# Shaping a nanobody against a Vibrio lipoprotein

The target is a Vibrio protein containing an ABC-type transport auxiliary lipoprotein component domain. Its site pairs an acidic helix, which also carries a leucine and a tyrosine, with a neighbouring strand.

Target sequence: MRKLFISLVMSVGLLGCATPTDGTNSYLLPESTMNKPIFKVKTRVELPDYLDTIGIAYRKSENELVSARKHVWAENLEGLLEERINSSNAKESADKELTITFEQFNGSYTGNAEVKGTWVLMGKGDTEISRSTFDIKVPLKADGYEALVQALGEGLDEALLYIQTEVR

Starting nanobody: QVQLVETGGGLVQAGGSLRLSCATSGFILATRIAGWYRQAPGKERELVASIRLTGSTNYADSVKGRFTISRDNAKNTISLEMNSLKPDDTAVYYCNIKSVRSGEPDNWGQGTQVTVSS

Structure prediction before any mutation:
């Protein structure tokens, strides 16, 4: 909702114009507030096509997704996620590989960040060892994309910690 | 097997205090969102307090400043310290563990009765 009522002392017919910076706001994932998860296996990230873009995704209704034009990830989202996930020094084996496939990594009209997907642990010869899902929602603490990015970072860290305990 | 067992309920006079405890087993508590809910007769179950992995807490307005949720991941316990109790706090209190998997329900304890007399 609009909080800029400086023009209220001017004319009712025209709002006073602040000339905002017309640039695009770029976002990094926030630093973790928890101990970093340590995966003992090589880990890859997969994203659906609608997340394979720099615009931050927002679900405006049950069935409508949009990508922000002026609020973007500082780089390719897959790269940001892989860097977050593989920032640990603990890699044990070339015999196993974990794939984390995100279905959701977006804000929502419900007031939450949504972090949802599937993980699959593969072994030698493309043999599936195990798989499961994660579905985490984090309430935004304020309006706006900065609060959304913070909540997405928190949801990501919660998901990774959970997955770490499943794939030991 | 996931288990949640509440203790610490009972009868207390208004203005008194109680500490509820929830012993958890069958999962890693450190990776889960934990909470306390309550249900008074004739009312729907309501959130009282929750605590996330980060330590971030949320409280119902009716209990803010009086109740404190905490967790001890090493001991697999979730606690609710309840101070300045009122008759309106009378309810069955349930420990809750939020599901992290798609389509799976939360885990619930069997509940413990708290009764606050005038």
């Amino acid at each position: 909702m609009r909080k800029l009522f400086i023009s209220l002392v001017m004319s009712v017919g025209l709002l006073g114009c602040a000339t905002p910076t017309d640039g695009t706001n770029s976002y990094l994932l926030p630093e973790s507030t928890m101990n970093k998860p340590i995966f003992k296996v090589k880990t890859r990230v997969e994203l659906p096509d609608y997340l394979d873009t720099i615009g931050i995704a927002y679900r405006k209704s049950e069935n409508e997704l949009v990508s922000a034009r002026k609020h973007v990830w500082a780089e390719n989202l897959e790269g940001l996620l892989e860097e977050r996930i593989n920032s640990s020094n603990a890699k044990e084996s070339a015999d196993k590989e974990l794939t984390i496939t995100f279905e959701q990594f977006n804000g929502s009209y419900t007031g939450n960040a949504e972090v949802k997907g599937t993980w699959v642990l593969m072994g030698k010869g493309d043999t599936e060892i195990s798989r499961s899902t994660f579905d985490i929602k984090v309430p935004l603490k304020a309006d706006g994309y900065e609060a959304l990015v913070q909540a997405l970072g928190e949801g990501l860290d919660e998901a990774l910690l959970y997955i770490q305990t499943e794939v030991r | 097997q996931v288990q949640l067992v509440e203790t610490g309920g009972g009868l207390v006079q208004a203005g008194g205090s109680l500490r509820l405890s929830c012993a958890t087993s069958g999962f890693i508590l450190a990776t889960r969102i934990a909470g306390w809910y309550r249900q008074a007769p004739g009312k729907e179950r309501e959130l009282v307090a929750s605590i996330r992995l980060t330590g971030s807490t949320n409280y119902a307005d009716s209990v803010k400043g009086r109740f404190t949720i905490s967790r001890d991941n090493a001991k697999n316990t979730i606690s609710l310290e309840m101070n300045s109790l009122k008759p309106d706090d009378t309810a069955v209190y349930y420990c809750n563990i939020k599901s992290v998997r798609s389509g799976e329900p939360d885990n619930w304890g069997q509940g413990t009765q708290v009764t606050v007399s005038s």

Residues are numbered sequentially along each chain, not by an antibody scheme. Every structure and every effect on binding described here comes from computation rather than experiment.

## CDR2 and CDR1 along the helix

Problem: Binder Leu53 in CDR2 rests against target Glu158. What does L53I do to the starting design?

Solution: Predicted binding is stronger, and this becomes the current lead. Ile53 keeps that contact, adds a backbone hydrogen bond to Glu158 and reaches target Leu161. Branching nearer the backbone may suit the helix surface.

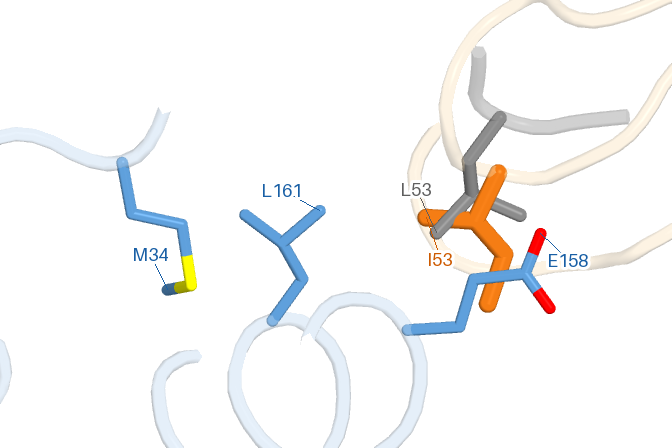
L53I near target Met34, Glu158 and Leu161, with the old side chain gray, the new one orange and target residues blue. The close-ups each come from a single predicted structure, whose polar contacts are dashed; some don't hold up in repeat predictions, and the text doesn't count them.

Problem: Binder Ile33 in CDR1 only grazes target Glu158. How does the polar mutation I33Q fare?

Solution: It comes out behind in the prediction and is dropped. Gln33 finds no steady partner, and binder Ile53 loses its backbone hydrogen bond. Isoleucine may help support CDR2.

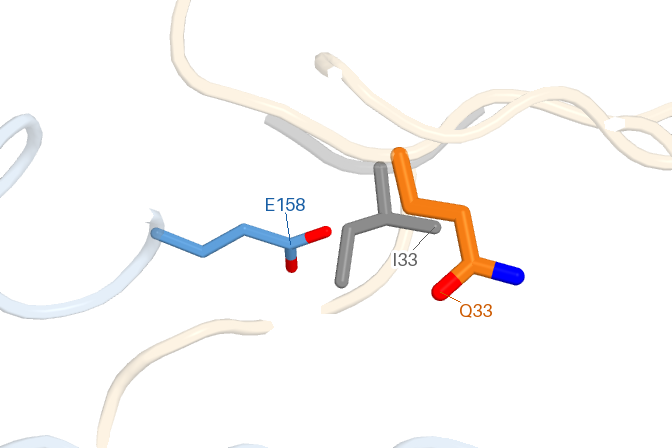
I33Q beside target Glu158.

Problem: Binder Thr54 in CDR2 hydrogen-bonds to target Glu154 and touches Glu158. What if T54V replaces its hydroxyl with a methyl?

Solution: Predicted binding is about level, so Thr54 stays. Val54 contacts both glutamates and bonds to Glu158 through its backbone. Binder Ser56 picks up a hydrogen bond to Glu154, perhaps compensating.

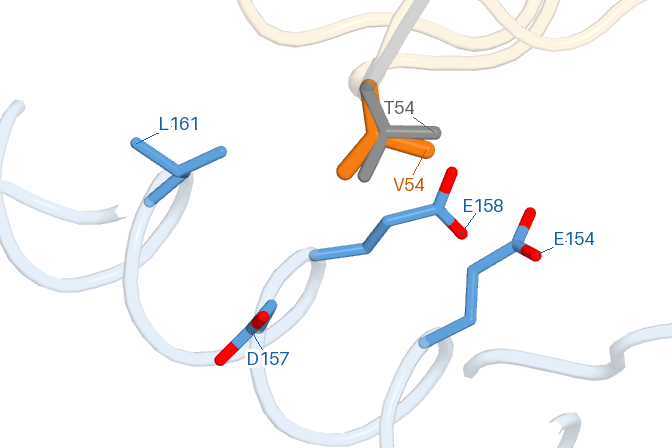
T54V among target Glu154, Asp157, Glu158 and Leu161.

Problem: Binder Arg32 in CDR1 lies against target Tyr162. What follows from R32Y?

Solution: The design is predicted to bind better and becomes the current lead, carrying L53I too. Tyr32 has no stable target contact, so the effect is probably indirect. Binder Ile33 now meets target Glu158, while binder Thr54 trades its Glu154 hydrogen bond for contact with target Asp157 and Leu161.

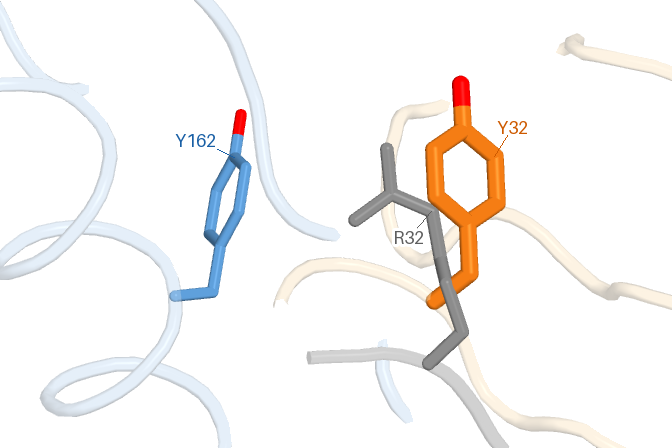
R32Y beside target Tyr162.

## Binder positions 52 and 31 and their neighbours

Problem: Binder Arg52 in CDR2 forms a salt bridge with target Glu158 and a hydrogen bond to the backbone of target Lys137. What does R52S do?

Solution: Predicted binding is far weaker. Ser52 hydrogen-bonds to Glu158, but the salt bridge and strand link vanish. Serine probably lacks both the charge and the reach needed here.

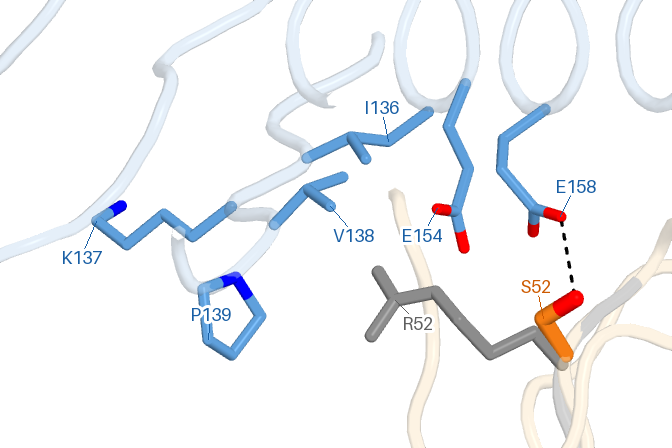
R52S near target Lys137, Val138, Glu154 and Glu158.

Problem: Binder Thr31 in CDR1 sits against target Tyr162 and Thr165. What happens when T31Y brings in an aromatic ring?

Solution: The mutation is predicted to diminish binding sharply. Tyr31 touches only Thr165, and binder Thr54 loses target Asp157 and Leu161. The ring may be too bulky for the loops to settle as before.

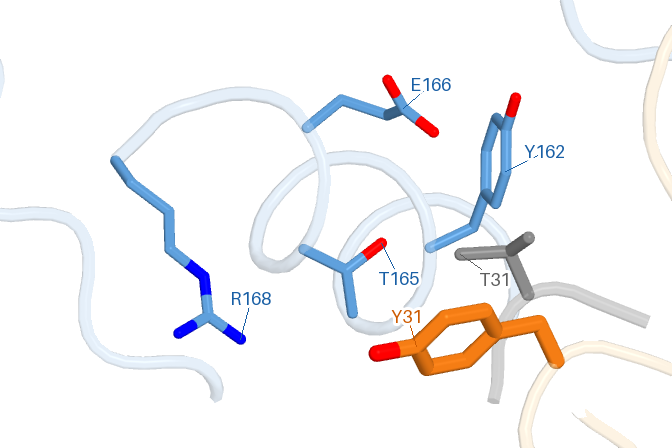
T31Y near target Tyr162, Thr165, Glu166 and Arg168.

Problem: The current lead retains Arg52, linking target Glu158 and Lys137. How does the hydrophobic R52L compare?

Solution: It comes out far behind in the prediction. Leu52 merely leans on Glu158. Binder Thr57 and Asn58 gain contacts with target Lys141 and Pro139, respectively, but these apparently cannot replace arginine's polar links.

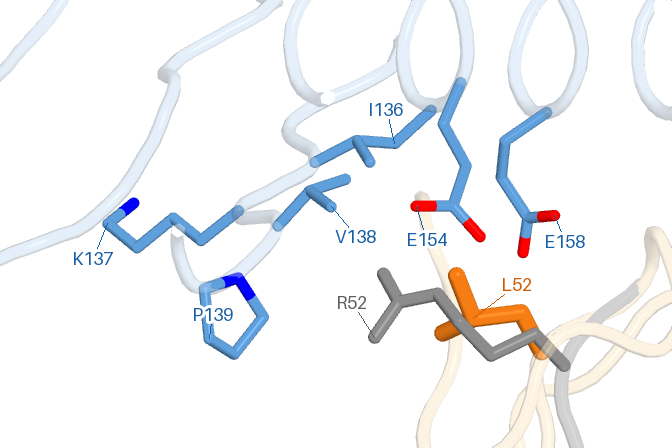
R52L near target Lys137, Pro139 and Glu158.

Problem: Binder Thr31 remains against target Tyr162 and Thr165. What about T31L?

Solution: This variant is predicted to bind worse. Leu31 keeps both partners and adds target Glu166, while binder Thr54 loses target Leu161. Together with the tyrosine trial, this suggests a penalty that grows with size, so Thr31 is kept.

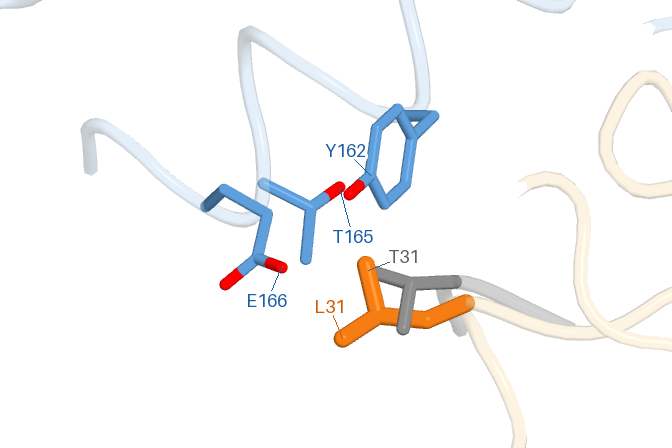
T31L beside target Tyr162, Thr165 and Glu166.

Problem: Binder Thr54 now contacts target Asp157, Glu158 and Leu161. What if T54S removes its methyl?

Solution: The prediction hardly moves, and Thr54 stays. Ser54 gives up Asp157 and Leu161 but hydrogen-bonds to target Glu154 and Glu158 and touches target Met34. Polar gains may balance the lost packing.

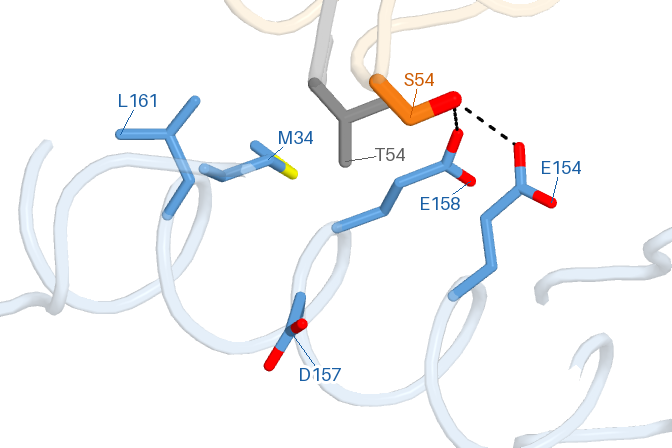
T54S among target Met34, Glu154, Asp157, Glu158 and Leu161.

Problem: What does R52T do in place of the binder arginine that spans target Glu158 and Lys137?

Solution: Predicted binding is weaker, though the drop is smaller than with serine or leucine. Thr52 touches and hydrogen-bonds to Glu158, and binder Thr54 bonds to it too. That may partly offset the missing salt bridge and strand link, but Arg52 stays.

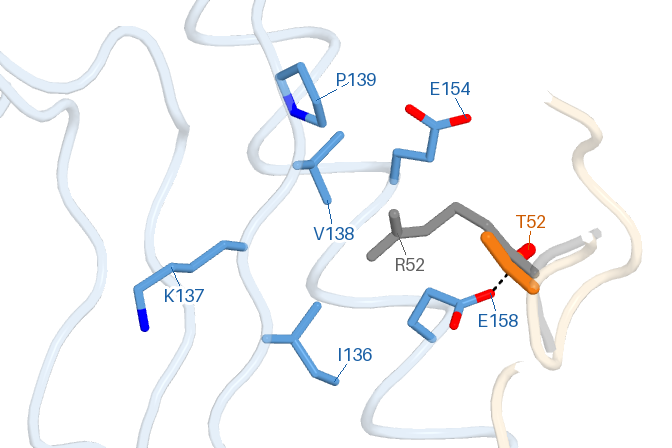
R52T near target Lys137, Val138, Glu154 and Glu158.

Problem: Binder Ala30 in CDR1 has no lasting contact with the target. What comes of A30Y?

Solution: It is predicted to diminish binding and is set aside. Tyr30 reaches target Thr165, but binder Thr31 loses target Tyr162 and binder Thr54 loses target Leu161. The new contact seems to come at the cost of more useful ones.

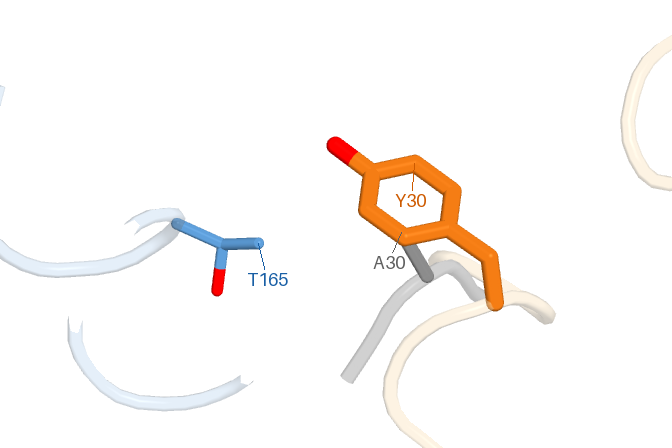
A30Y beside target Thr165.

## Binder position 53 against the helix

Problem: Binder Ile53 touches target Glu158 and Leu161, with a backbone hydrogen bond to Glu158. What does the reversal I53L do now that binder Tyr32 is present?

Solution: Predicted binding is essentially unchanged, and Ile53 stays. Leu53 keeps the backbone bond and swaps Leu161 for target Tyr162. It lacks that bond in the starting design, which may explain why isoleucine's advantage depends on the surrounding sequence.

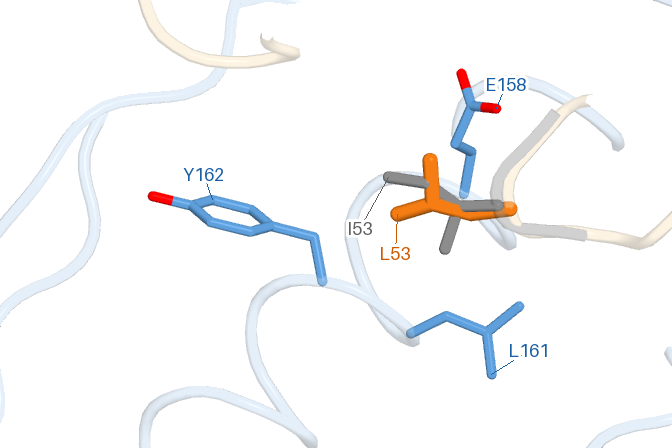
I53L beside target Glu158, Leu161 and Tyr162.

Problem: How does I53H fare, placing a polar ring where binder Ile53 meets target Glu158 and Leu161?

Solution: The design is predicted to bind far worse. His53 touches both residues but loses the backbone hydrogen bond, and binder Thr31 and Thr54 shed helix contacts. The ring probably fits this spot poorly.

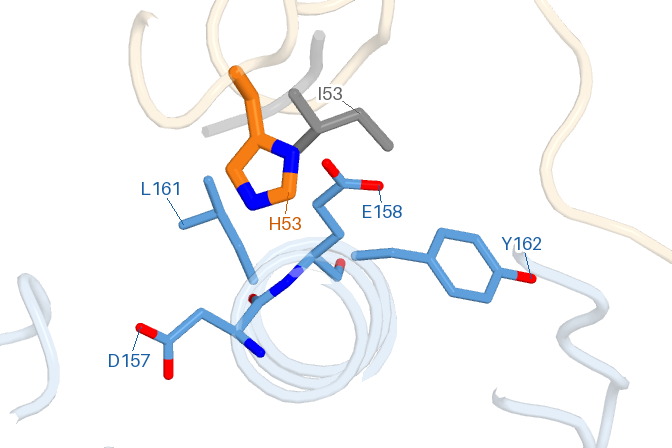
I53H near target Asp157, Glu158, Leu161 and Tyr162.

Problem: Binder Ile53 still rests on target Glu158 and Leu161. What if I53V shortens it by a carbon?

Solution: Valine comes out behind in the prediction. It keeps the same partners and the backbone bond, so the contacts do not explain the loss. It may simply fill the space less fully.

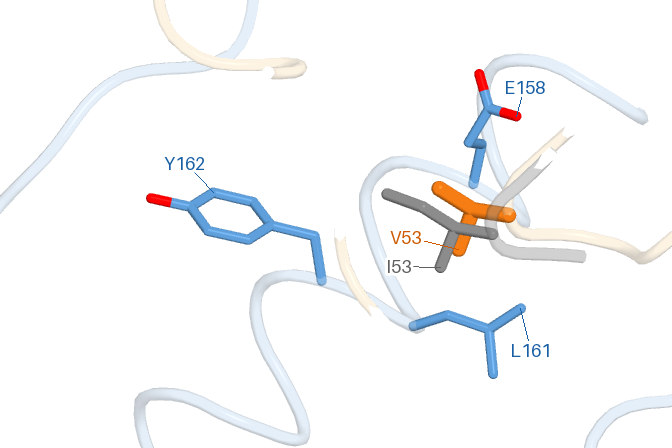
I53V beside target Glu158, Leu161 and Tyr162.

Problem: What happens when I53R puts a positive charge where binder Ile53 contacts target Glu158 and Leu161?

Solution: Predicted binding is much weaker, so the current lead keeps Ile53. Arg53 touches Leu161 but forms no salt bridge and loses its hold on Glu158, backbone bond included. Shape appears to matter more here than opposite charge.

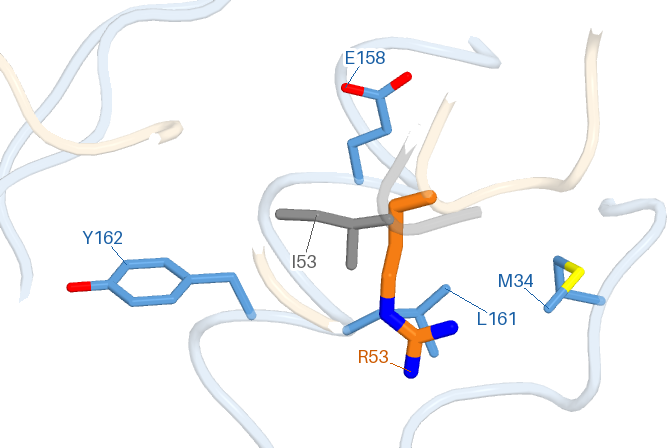
I53R near target Met34, Glu158, Leu161 and Tyr162.

## CDR3 along the strand

Problem: Binder Ser102 in CDR3 makes a backbone hydrogen bond to target Thr133. What does S102E change?

Solution: The two designs are about even in the prediction, and Ser102 stays. Glu102 keeps that bond and forms a salt bridge with target Lys116, but it also lies near the negative target Asp135. Attraction and repulsion may cancel.

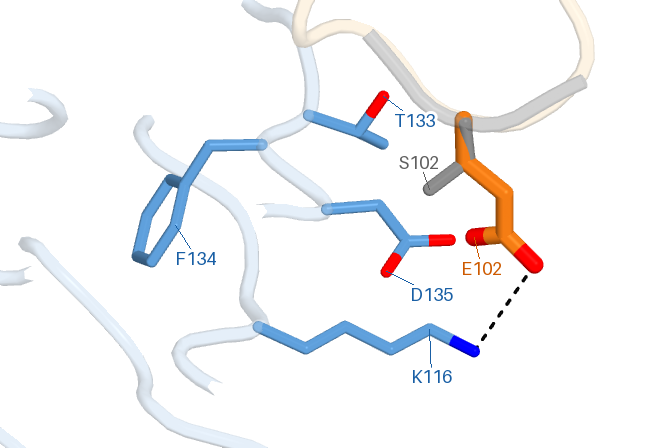
S102E among target Lys116, Thr133, Phe134 and Asp135.

## The whole interface

The best design overall carries L53I and R32Y. It is predicted to bind far better than the starting nanobody, and its interface is modelled with confidence.

Final nanobody: QVQLVETGGGLVQAGGSLRLSCATSGFILATYIAGWYRQAPGKERELVASIRITGSTNYADSVKGRFTISRDNAKNTISLEMNSLKPDDTAVYYCNIKSVRSGEPDNWGQGTQVTVSS

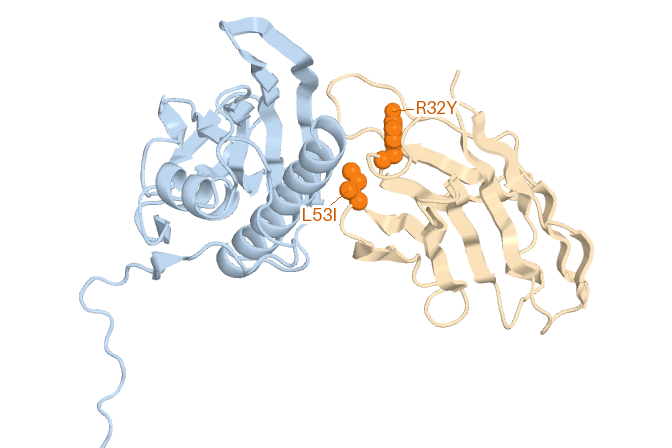
The final complex, with the target pale blue, the binder pale orange and the side chains changed by L53I and R32Y as orange spheres.

In CDR2, the predictions favor arginine at binder position 52, where it pairs with target Glu158 and reaches the backbone of target Lys137. At binder position 53 they favor a medium aliphatic side chain: isoleucine, or leucine once Tyr32 is present. Position 54 is more tolerant, accepting threonine, serine or valine in the designs tried.

In CDR1, they favor a small threonine at 31 against target Tyr162 and Thr165, with alanine at 30, tyrosine at 32 and isoleucine at 33 probably acting through loop shape.

In the modelled CDR3, binder Val100 and Ser102 hold the strand through backbone hydrogen bonds to target Asp135 and Thr133, while binder Arg101 lies on target Tyr162 and pairs with Glu166. No trial varies positions 100 or 101, so their side-chain preferences remain open.

The predictions argue against replacing binder Arg52, adding bulk at 30 or 31, placing glutamine at 33, or putting valine, histidine or arginine at 53. An extra contact or a complementary charge is no guarantee of a predicted gain, especially when neighbouring residues lose their fit against the helix.